Side chains at the interface of a minibinder and an Acinetobacter protein

A phenylalanine sits on a strand of our target, in a site that also offers a proline, several isoleucines and acidic loops. The target is the Type I secretion C-terminal target domain protein of the Acinetobacter calcoaceticus/baumannii complex, or possibly one domain of it.

Target sequence: MYVVCLSPVWDKAQIEQHIAEPVFGTTGNDVIETNIPNQSYSYILGDGADTVVFNILDNTDNLGGNVKTEWTDFNLVENDKIDFSQLLINDSGDLQDYITVKDTEAGLIISVDRDGSSQSTYHSQELILLTGKHYTLEDLMASNAFIH

The starting binder, a helical protein of 91 residues: SLRELLKEFVYKMKIVIALIQAYKNGKKSDFNRAEKIIKEAREEVSEELGDRGMDILETIRNDPKNKKLIKKKLQKFAAEVQASYNKLKAQ

Here is the predicted structure of the unmutated complex.
Amino acid sequence: MYVVCLSPVWDKAQIEQHIAEPVFGTTGNDVIETNIPNQSYSYILGDGADTVVFNILDNTDNLGGNVKTEWTDFNLVENDKIDFSQLLINDSGDLQDYITVKDTEAGLIISVDRDGSSQSTYHSQELILLTGKHYTLEDLMASNAFIH
Amino acid sequence: SLRELLKEFVYKMKIVIALIQAYKNGKKSDFNRAEKIIKEAREEVSEELGDRGMDILETIRNDPKNKKLIKKKLQKFAAEVQASYNKLKAQ
């Protein structure tokens, strides 16, 4: 998103679609809930064990109105967590069926398939970028980084 | 103009993210990336923005144990980022 923010041809609606709202945390443990469908966020949550919750389900887009968000200072050492529990449908408890990761130059992109890889109603969708991080899915699972 | 407001917001966001990464991770590559972004902001937005970004980066680099001062500077800059977003959104 940010690379294309300098386009001179965008109208207001296009700019709003391509900019993320900054969300600054506190020095304590923060719980941040998504509150507006189809809004991207850029989380700068600071110190503490922080949790980002994806909880919008009342949307007809098969994603529940969730769009890719960036967590700029996510850190496993600080016990930061991502809560997908409200997005998952028919959760078997085997998170590998619902979550995939892609290690990119910009960081780790985490994708969610709401009904799992064995179902076709929902598709895998990029949901959050952990900026500058290059964890494996196994690292994240071993550290209990996901709430499901 | 809307284009200038957007560019200012984008660079302020890039700066605050890079500064926080330099502060939290402390790696040489984090400092190099932050410095590059700040120098670009100096050219693309303003000398003053570049100076403010560089002041914070050098505080982190040279006085990393002074967490109170670093957090105060970062919080002040974060307020500027929020204000820039609000101004852009109000267009």
């Amino acid at each position: 998103m940010y690379v294309v923010c300098l386009s001179p041809v965008w109208d207001k609606a296009q700019i709003e679609q391509h900019i993320a709202e900054p969300v600054f945390g506190t020095t304590g443990n923060d719980v941040i809930e998504t509150n507006i469908p189809n809004q991207s966020y850029s989380y700068i949550l600071g110190d503490g064990a922080d949790t980002v919750v994806f909880n919008i389900l009342d949307n007809t887009d098969n994603l529940g109105g969730n769009v890719k968000t960036e967590w700029t200072d996510f850190n496993l050492v600080e016990n930061d967590k991502i809560d997908f529990s409200q997005l998952l449908i028919n959760d078997s408890g085997d998170l590998q069926d619902y979550i995939t990761v892609k290690d990119t130059e910009a960081g780790l992109i985490i994708s969610v398939d709401r009904d799992g890889s064995s179902q076709s109603t929902y598709h895998s969708q990029e949901l959050i970028l952990l900026t500058g991080k290059h964890y494996t899915l196994e690292d994240l699972m071993a550290s209990n980084a996901f709430i499901h | 103009s809307l284009r200038e407001l957007l560019k200012e917001f984008v660079y302020k966001m890039k700066i605050v993210i890079a500064l926080i990464q330099a502060y939290k991770n402390g790696k040489k590559s984090d400092f190099n990336r932050a410095e590059k972004i700040i120098k670009e902001a100096r050219e693309e937005v303003s000398e003053e923005l570049g100076d403010r970004g560089m002041d914070i980066l050098e505080t982190i680099r040279n006085d990393p144990k002074n967490k109170k001062l670093i957090k105060k500077k970062l919080q002040k800059f974060a307020a500027e980022v929020q204000a820039s977003y609000n101004k852009l959104k109000a267009q």

All structures and binding effects here are computed, and none is an experimental measurement. The binder meets the target with helices 1 and 4. Each variant swaps binder residues in the best design so far and is compared with that design.

1. What happens with Y to S at position 85, where the helix 4 tyrosine rests on target I19, E21 and P22? Predicted affinity decreases, and we keep Y85. The variant cannot be placed reliably on the target, but serine is probably too small to cover this patch.

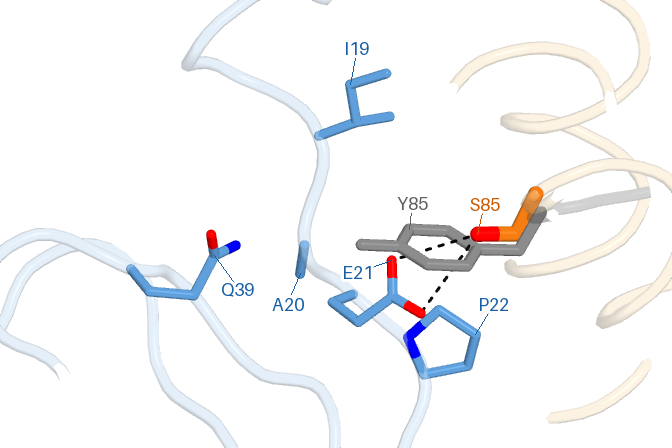
Y to S at position 85 near target I19, E21 and P22, with the old side chain gray, the new one orange and target residues blue. Here and below, any dashes link polar atoms that lie close in one sampled model; the text follows the consensus of the predictions, so the two can differ.

2. On helix 1, V16 leans on the target's phenylalanine, F24. What does V to I at position 16 do? Predicted binding is about unchanged, so valine stays. Isoleucine only grazes the ring, and its extra carbon seems to add little.

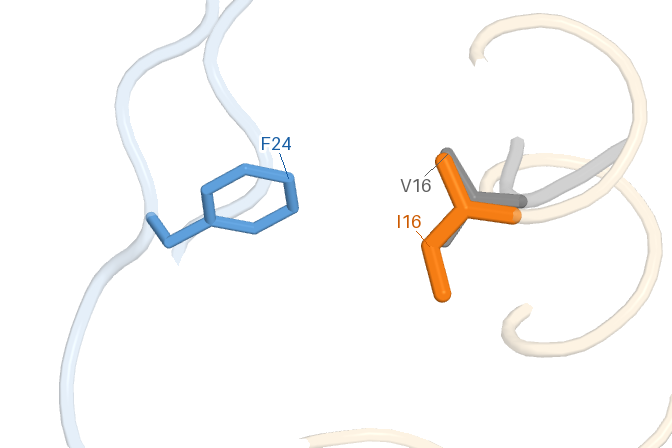
V to I at position 16, beside target F24.

3. How about V to Q at position 10, a helix 1 site with no lasting target contact? The swap is predicted to be tolerated, without gain, and is set aside. Glutamine finds no steady partner either, which may be why polarity matters little here.

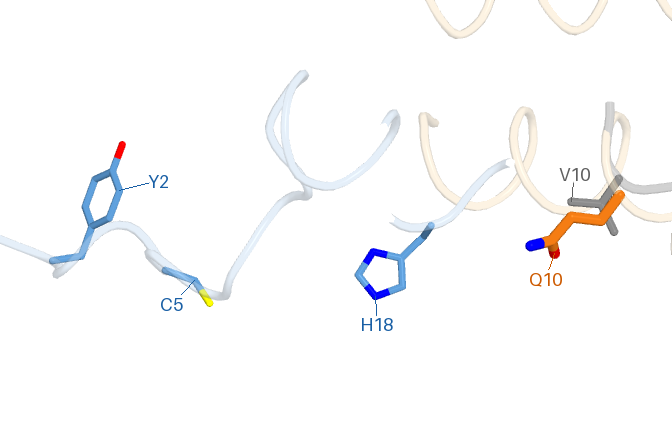
V to Q at position 10, with target Y2, C5 and H18.

4. Binder L2 touches target I15, and binder L88 touches target I19. What if we combine L to I at position 2 with L to Y at position 88? Computed binding hardly moves, and both leucines remain. I2 meets target K12, while Y88 spans target K12, E16 and I19. Contacts come and go elsewhere, perhaps cancelling out.

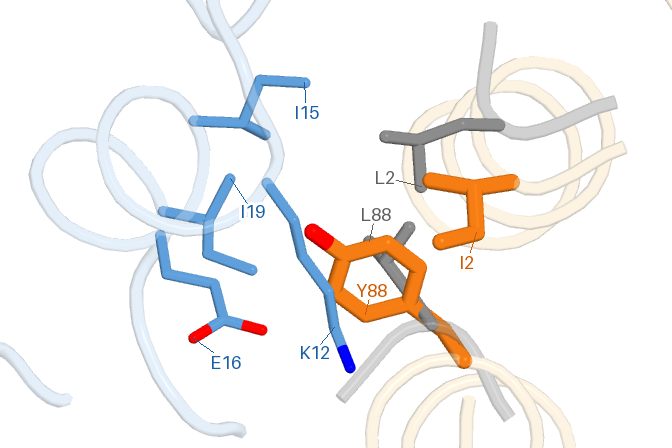
L to I at position 2 and L to Y at position 88, with target K12, I15, E16 and I19.

5. Binder Y85 covers target I19, E21 and P22, and the binder's terminal Q91 brushes target K12. What follows from Y to F at position 85 with Q to M at position 91? Predicted affinity stays about level, and neither is kept. F85 covers the same patch and M91 has no regular partner. Set beside the serine variant, this suggests that the ring at 85 matters more than its hydroxyl.

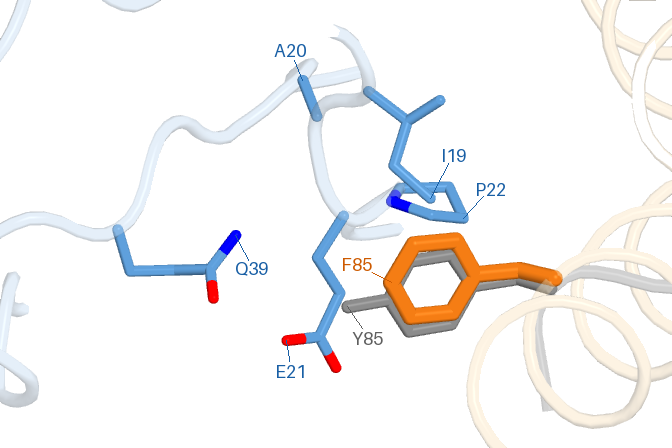
Y to F at position 85, with target I19, E21 and P22.

6. On helix 1, F9 lies against target P22, while V10 has no steady contact. What do you expect from F to M at position 9 with V to I at position 10? This variant is predicted to bind more weakly, and we drop it. Its placement is too uncertain to read contacts from. Aromatic rings sit well on proline, so losing F9 is a plausible cause, but the swaps cannot be separated.

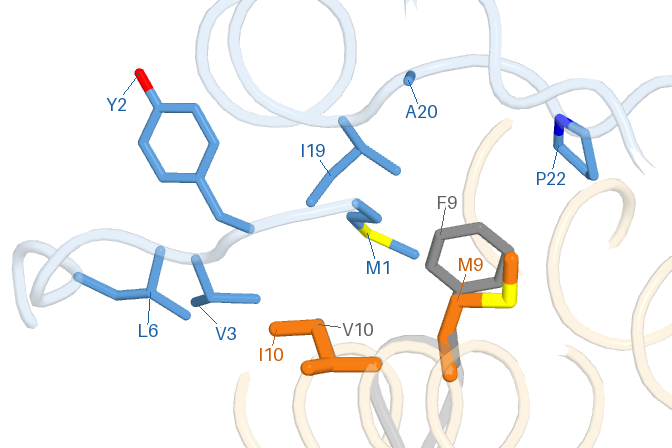
F to M at position 9 and V to I at position 10, with target Y2, L6, I19 and P22.

7. Further along helix 1, I20 contacts target I44 and D73. What comes of I to Y at position 20? Predicted affinity increases greatly, making this the best design so far. Y20 lies against target F24, I44 and G46. Nearby, binder I17 reaches target I44, and binder Y23 hydrogen bonds to target D47. The broad ring probably fills the space between strand and loop better and helps seat its neighbours.

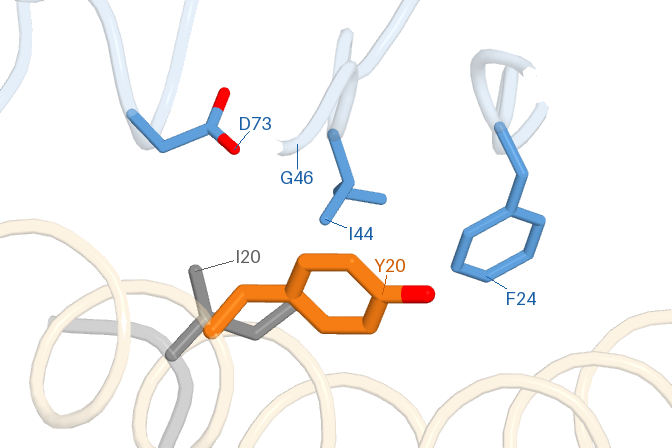
I to Y at position 20, with target F24, I44, G46 and D73.

8. On helix 4, V81 presses on target F24. What comes of V to Y at position 81? Computed binding goes down sharply, so valine stays. No dependable bound arrangement emerges; the likely trouble is a large ring in a space that fits valine.

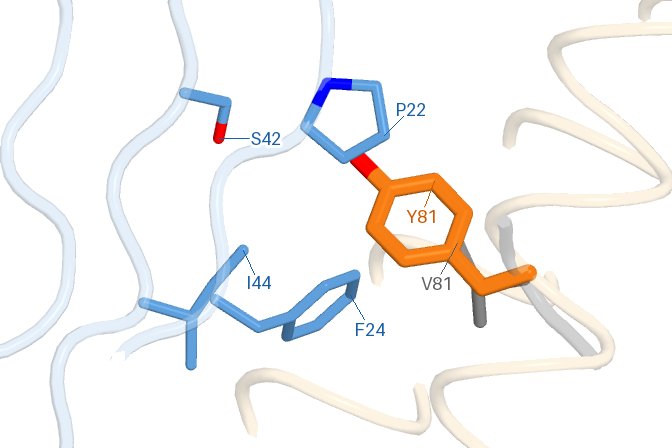
V to Y at position 81, with target P22, F24, S42 and I44.

9. Binder L88 now touches target I15 and I19. What does L to Y at position 88 do alone? Predicted binding is essentially unchanged, and we retain leucine. Y88 holds on to target I19 but not I15, suggesting that either side chain supplies enough nonpolar surface.

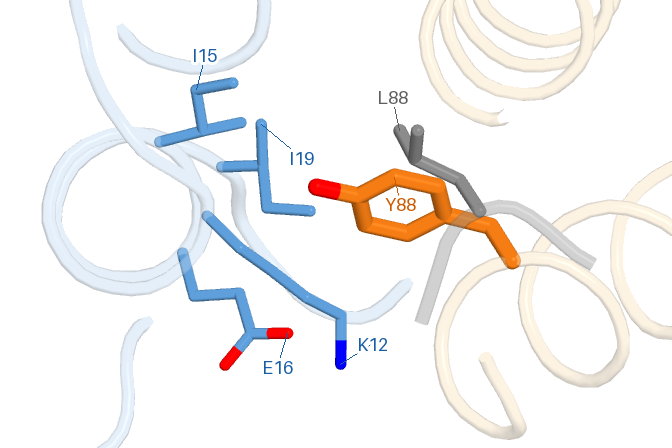
L to Y at position 88, with target K12, I15, E16 and I19.

10. Binder R3 skims target P8, and M54, on helix 3, has no stable target contact. Where do R to Y at position 3 and M to L at position 54 take us? The variant is predicted to bind more tightly, and both swaps carry forward. Y3 lies along target L6, S7 and P8, binder L6 and K7 meet target L6, and L54 stays off the interface. Added packing near the start of helix 1 may be responsible, though this pair alone cannot tell us.

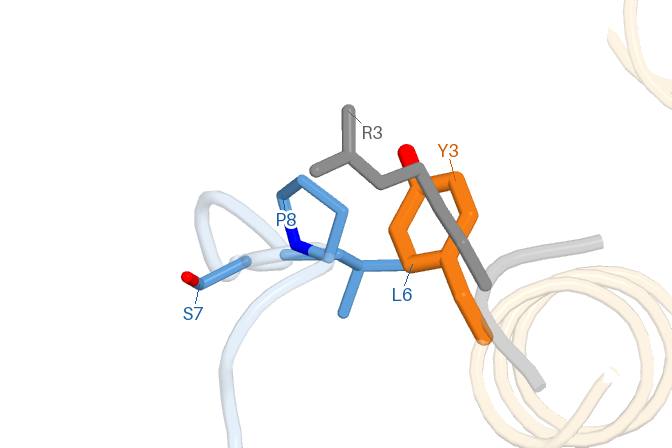
R to Y at position 3, with target L6, S7 and P8.

11. With binder V10 now touching target L6, what about V to L at position 10? Computed binding is much the same, so valine remains. Leucine reaches target Y2 as well as L6, but this contact appears to be worth little.

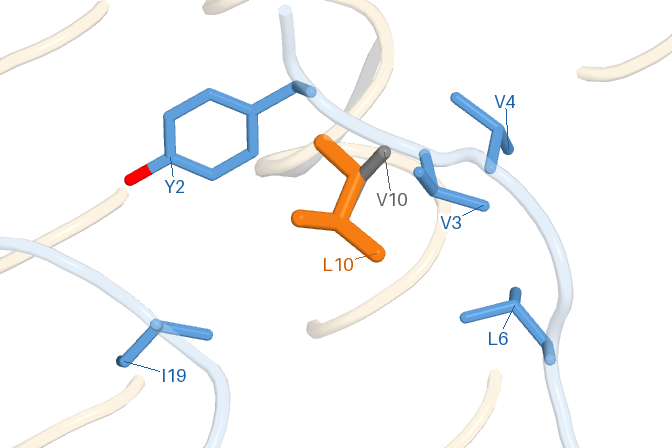
V to L at position 10, with target Y2, L6 and I19.

12. On helix 4, K71 rests against target T27 and forms a salt bridge with target D47. How does K to N at position 71 fare? Predicted binding is improved, and this becomes the best design so far. N71 still touches T27 and hydrogen bonds to D47, while binder N25 gains a hydrogen bond to target K133. A short amide may suit this loop because it gives up less freedom of motion than lysine.

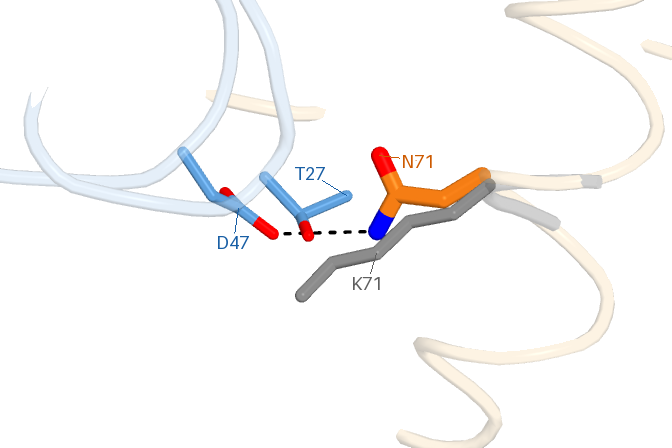
K to N at position 71, with target T27 and D47.

13. Binder L54 has no regular target partner. What if we reverse that swap, with L to M at position 54? Predicted affinity barely shifts, and L54 stays. Methionine is also off the interface, so the gain in variant 10 probably comes from position 3.

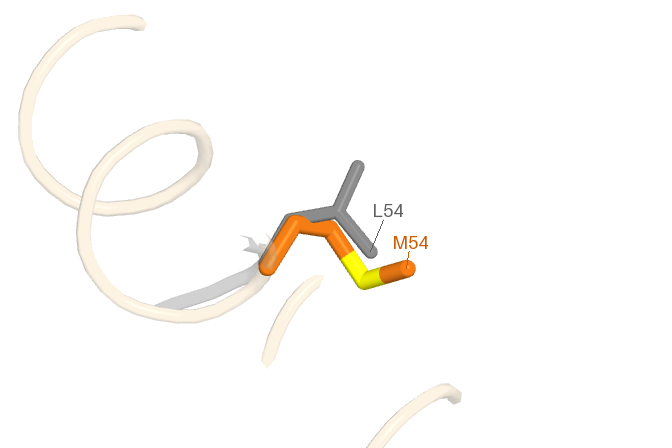
L to M at position 54, with no target residue close enough to draw.

14. E4, on helix 1, makes no persistent target contact. What is the effect of E to D at position 4? Predicted binding is practically unchanged, and we keep glutamate. Aspartate preserves the charge and also lacks a partner, so the target presumably sees little difference.

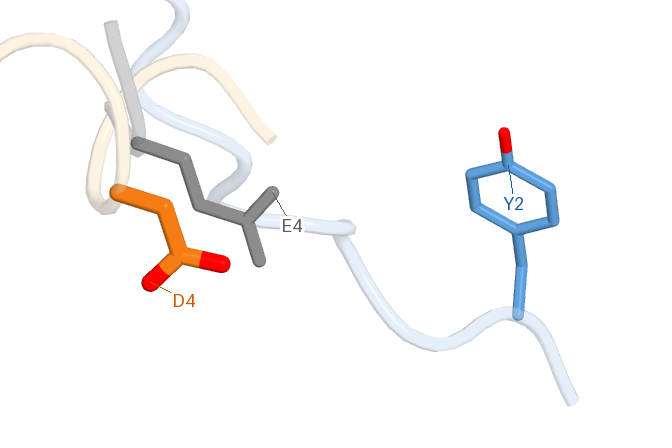
E to D at position 4, with target Y2.

15. In the best design so far, binder Y3 no longer holds a steady contact. What does Y to F at position 3 bring? Computed binding stays about level, and tyrosine is retained. F3 lies along target L6, S7 and P8. The hydroxyl looks dispensable, though the shifting contacts leave the ring's role uncertain.

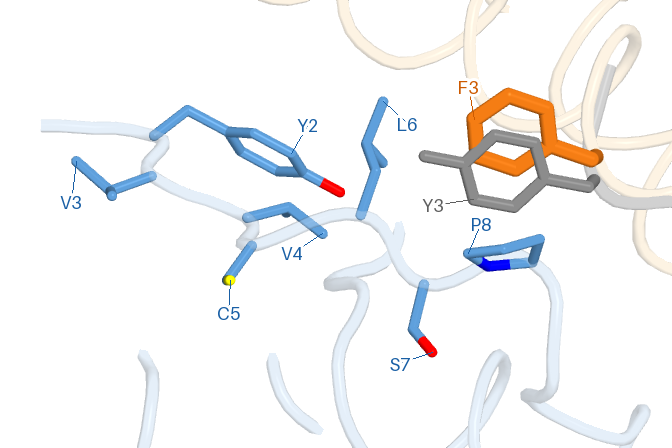
Y to F at position 3, with target L6, S7 and P8.

16. Near the end of helix 4, K89 forms a salt bridge with target E16. How about K to R at position 89? The swap is predicted to be tolerated, with no real gain, and lysine stays. Arginine keeps the bridge and adds a backbone hydrogen bond to target K12; either positive side chain seems to serve.

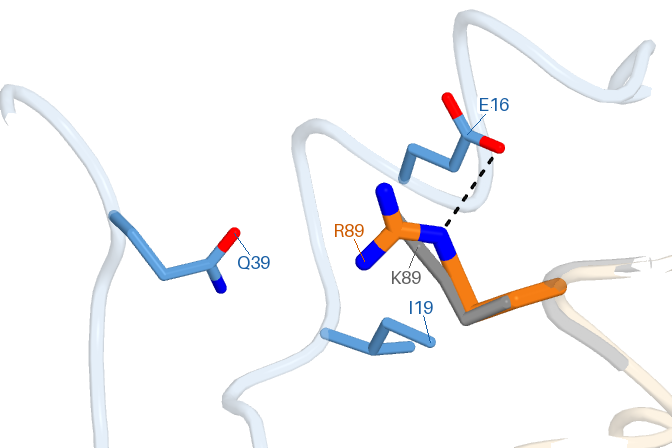
K to R at position 89, with target E16, I19 and Q39.

17. Return to binder V81, against target F24. What would V to L at position 81 do? Predicted affinity decreases steeply, and the swap is dropped. Leucine touches target P22 as well as F24, so the contacts alone do not explain the loss. Tyrosine and leucine are both larger than valine, and may wedge helix 4 away from its best position.

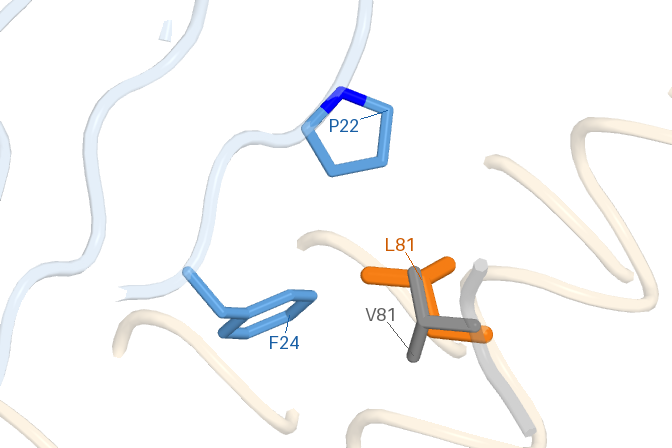
V to L at position 81, with target P22 and F24.

18. On helix 1, I17 sits against target I44 and T72. What happens with I to K at position 17? Predicted binding is nearly unchanged, and isoleucine remains. Lysine keeps both contacts and adds a salt bridge to target E70, whose benefit may be offset by the cost of taking water from the charges.

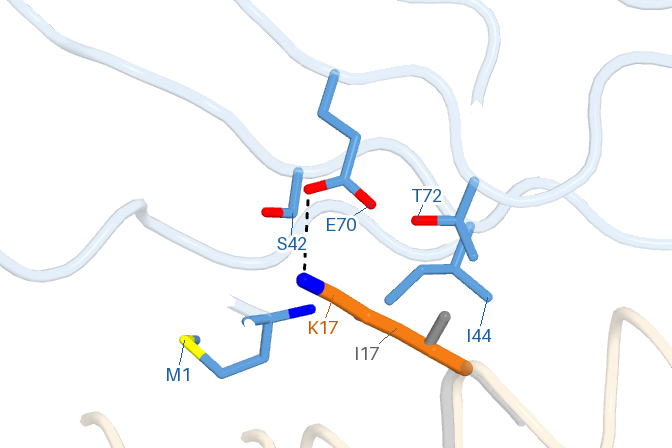
I to K at position 17, with target I44, E70 and T72.

19. Binder K7, on helix 1, currently has no lasting target contact. What follows from K to W at position 7? Computed binding scarcely changes, and we keep lysine. Tryptophan finds no steady partner either, so its large ring apparently goes unused.

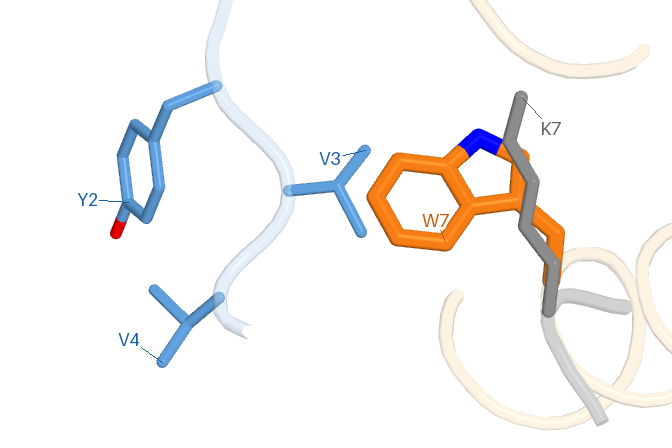
K to W at position 7, with target Y2, V3 and V4.

The best design overall is variant 12, which carries R to Y at position 3, I to Y at position 20, M to L at position 54 and K to N at position 71. It is predicted to bind far more tightly than the start, and its interface is modelled with confidence.

Final sequence: SLYELLKEFVYKMKIVIALYQAYKNGKKSDFNRAEKIIKEAREEVSEELGDRGLDILETIRNDPKNKKLINKKLQKFAAEVQASYNKLKAQ

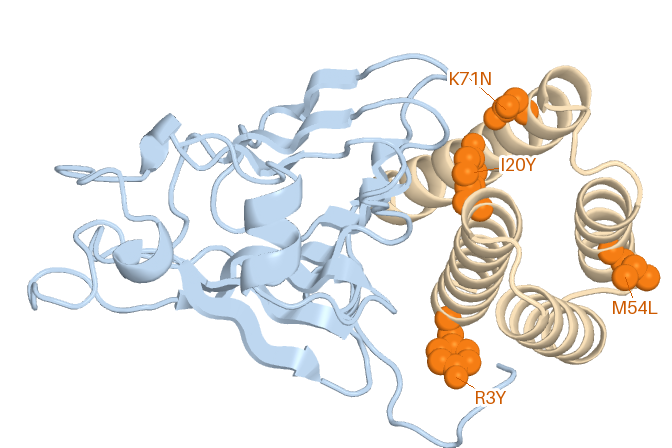
The final complex, with the target pale blue, the binder pale orange and side chains that differ from the start as orange spheres.

So what does this target want from a binder? The predictions favor a nonpolar center, with binder V16, A78 and V81 fitted around target F24. They favor tyrosine at position 20, against target I44 and G46, and an aromatic ring at 85, over target I19, E21 and P22. Rings at binder positions 3 and 9 also look useful, on less direct evidence.

At the target's acidic loops, the predictions favor polar partners: asparagine over lysine at 71, joining binder Y23 at target D47. Binder K24, never swapped here, pairs with target D73, E78 and D80. Binder positions 4, 7, 10, 17, 88 and 89 accept alternatives with little predicted effect. Avoid cutting the ring at 85 down to a small polar side chain, and above all avoid adding bulk at 81.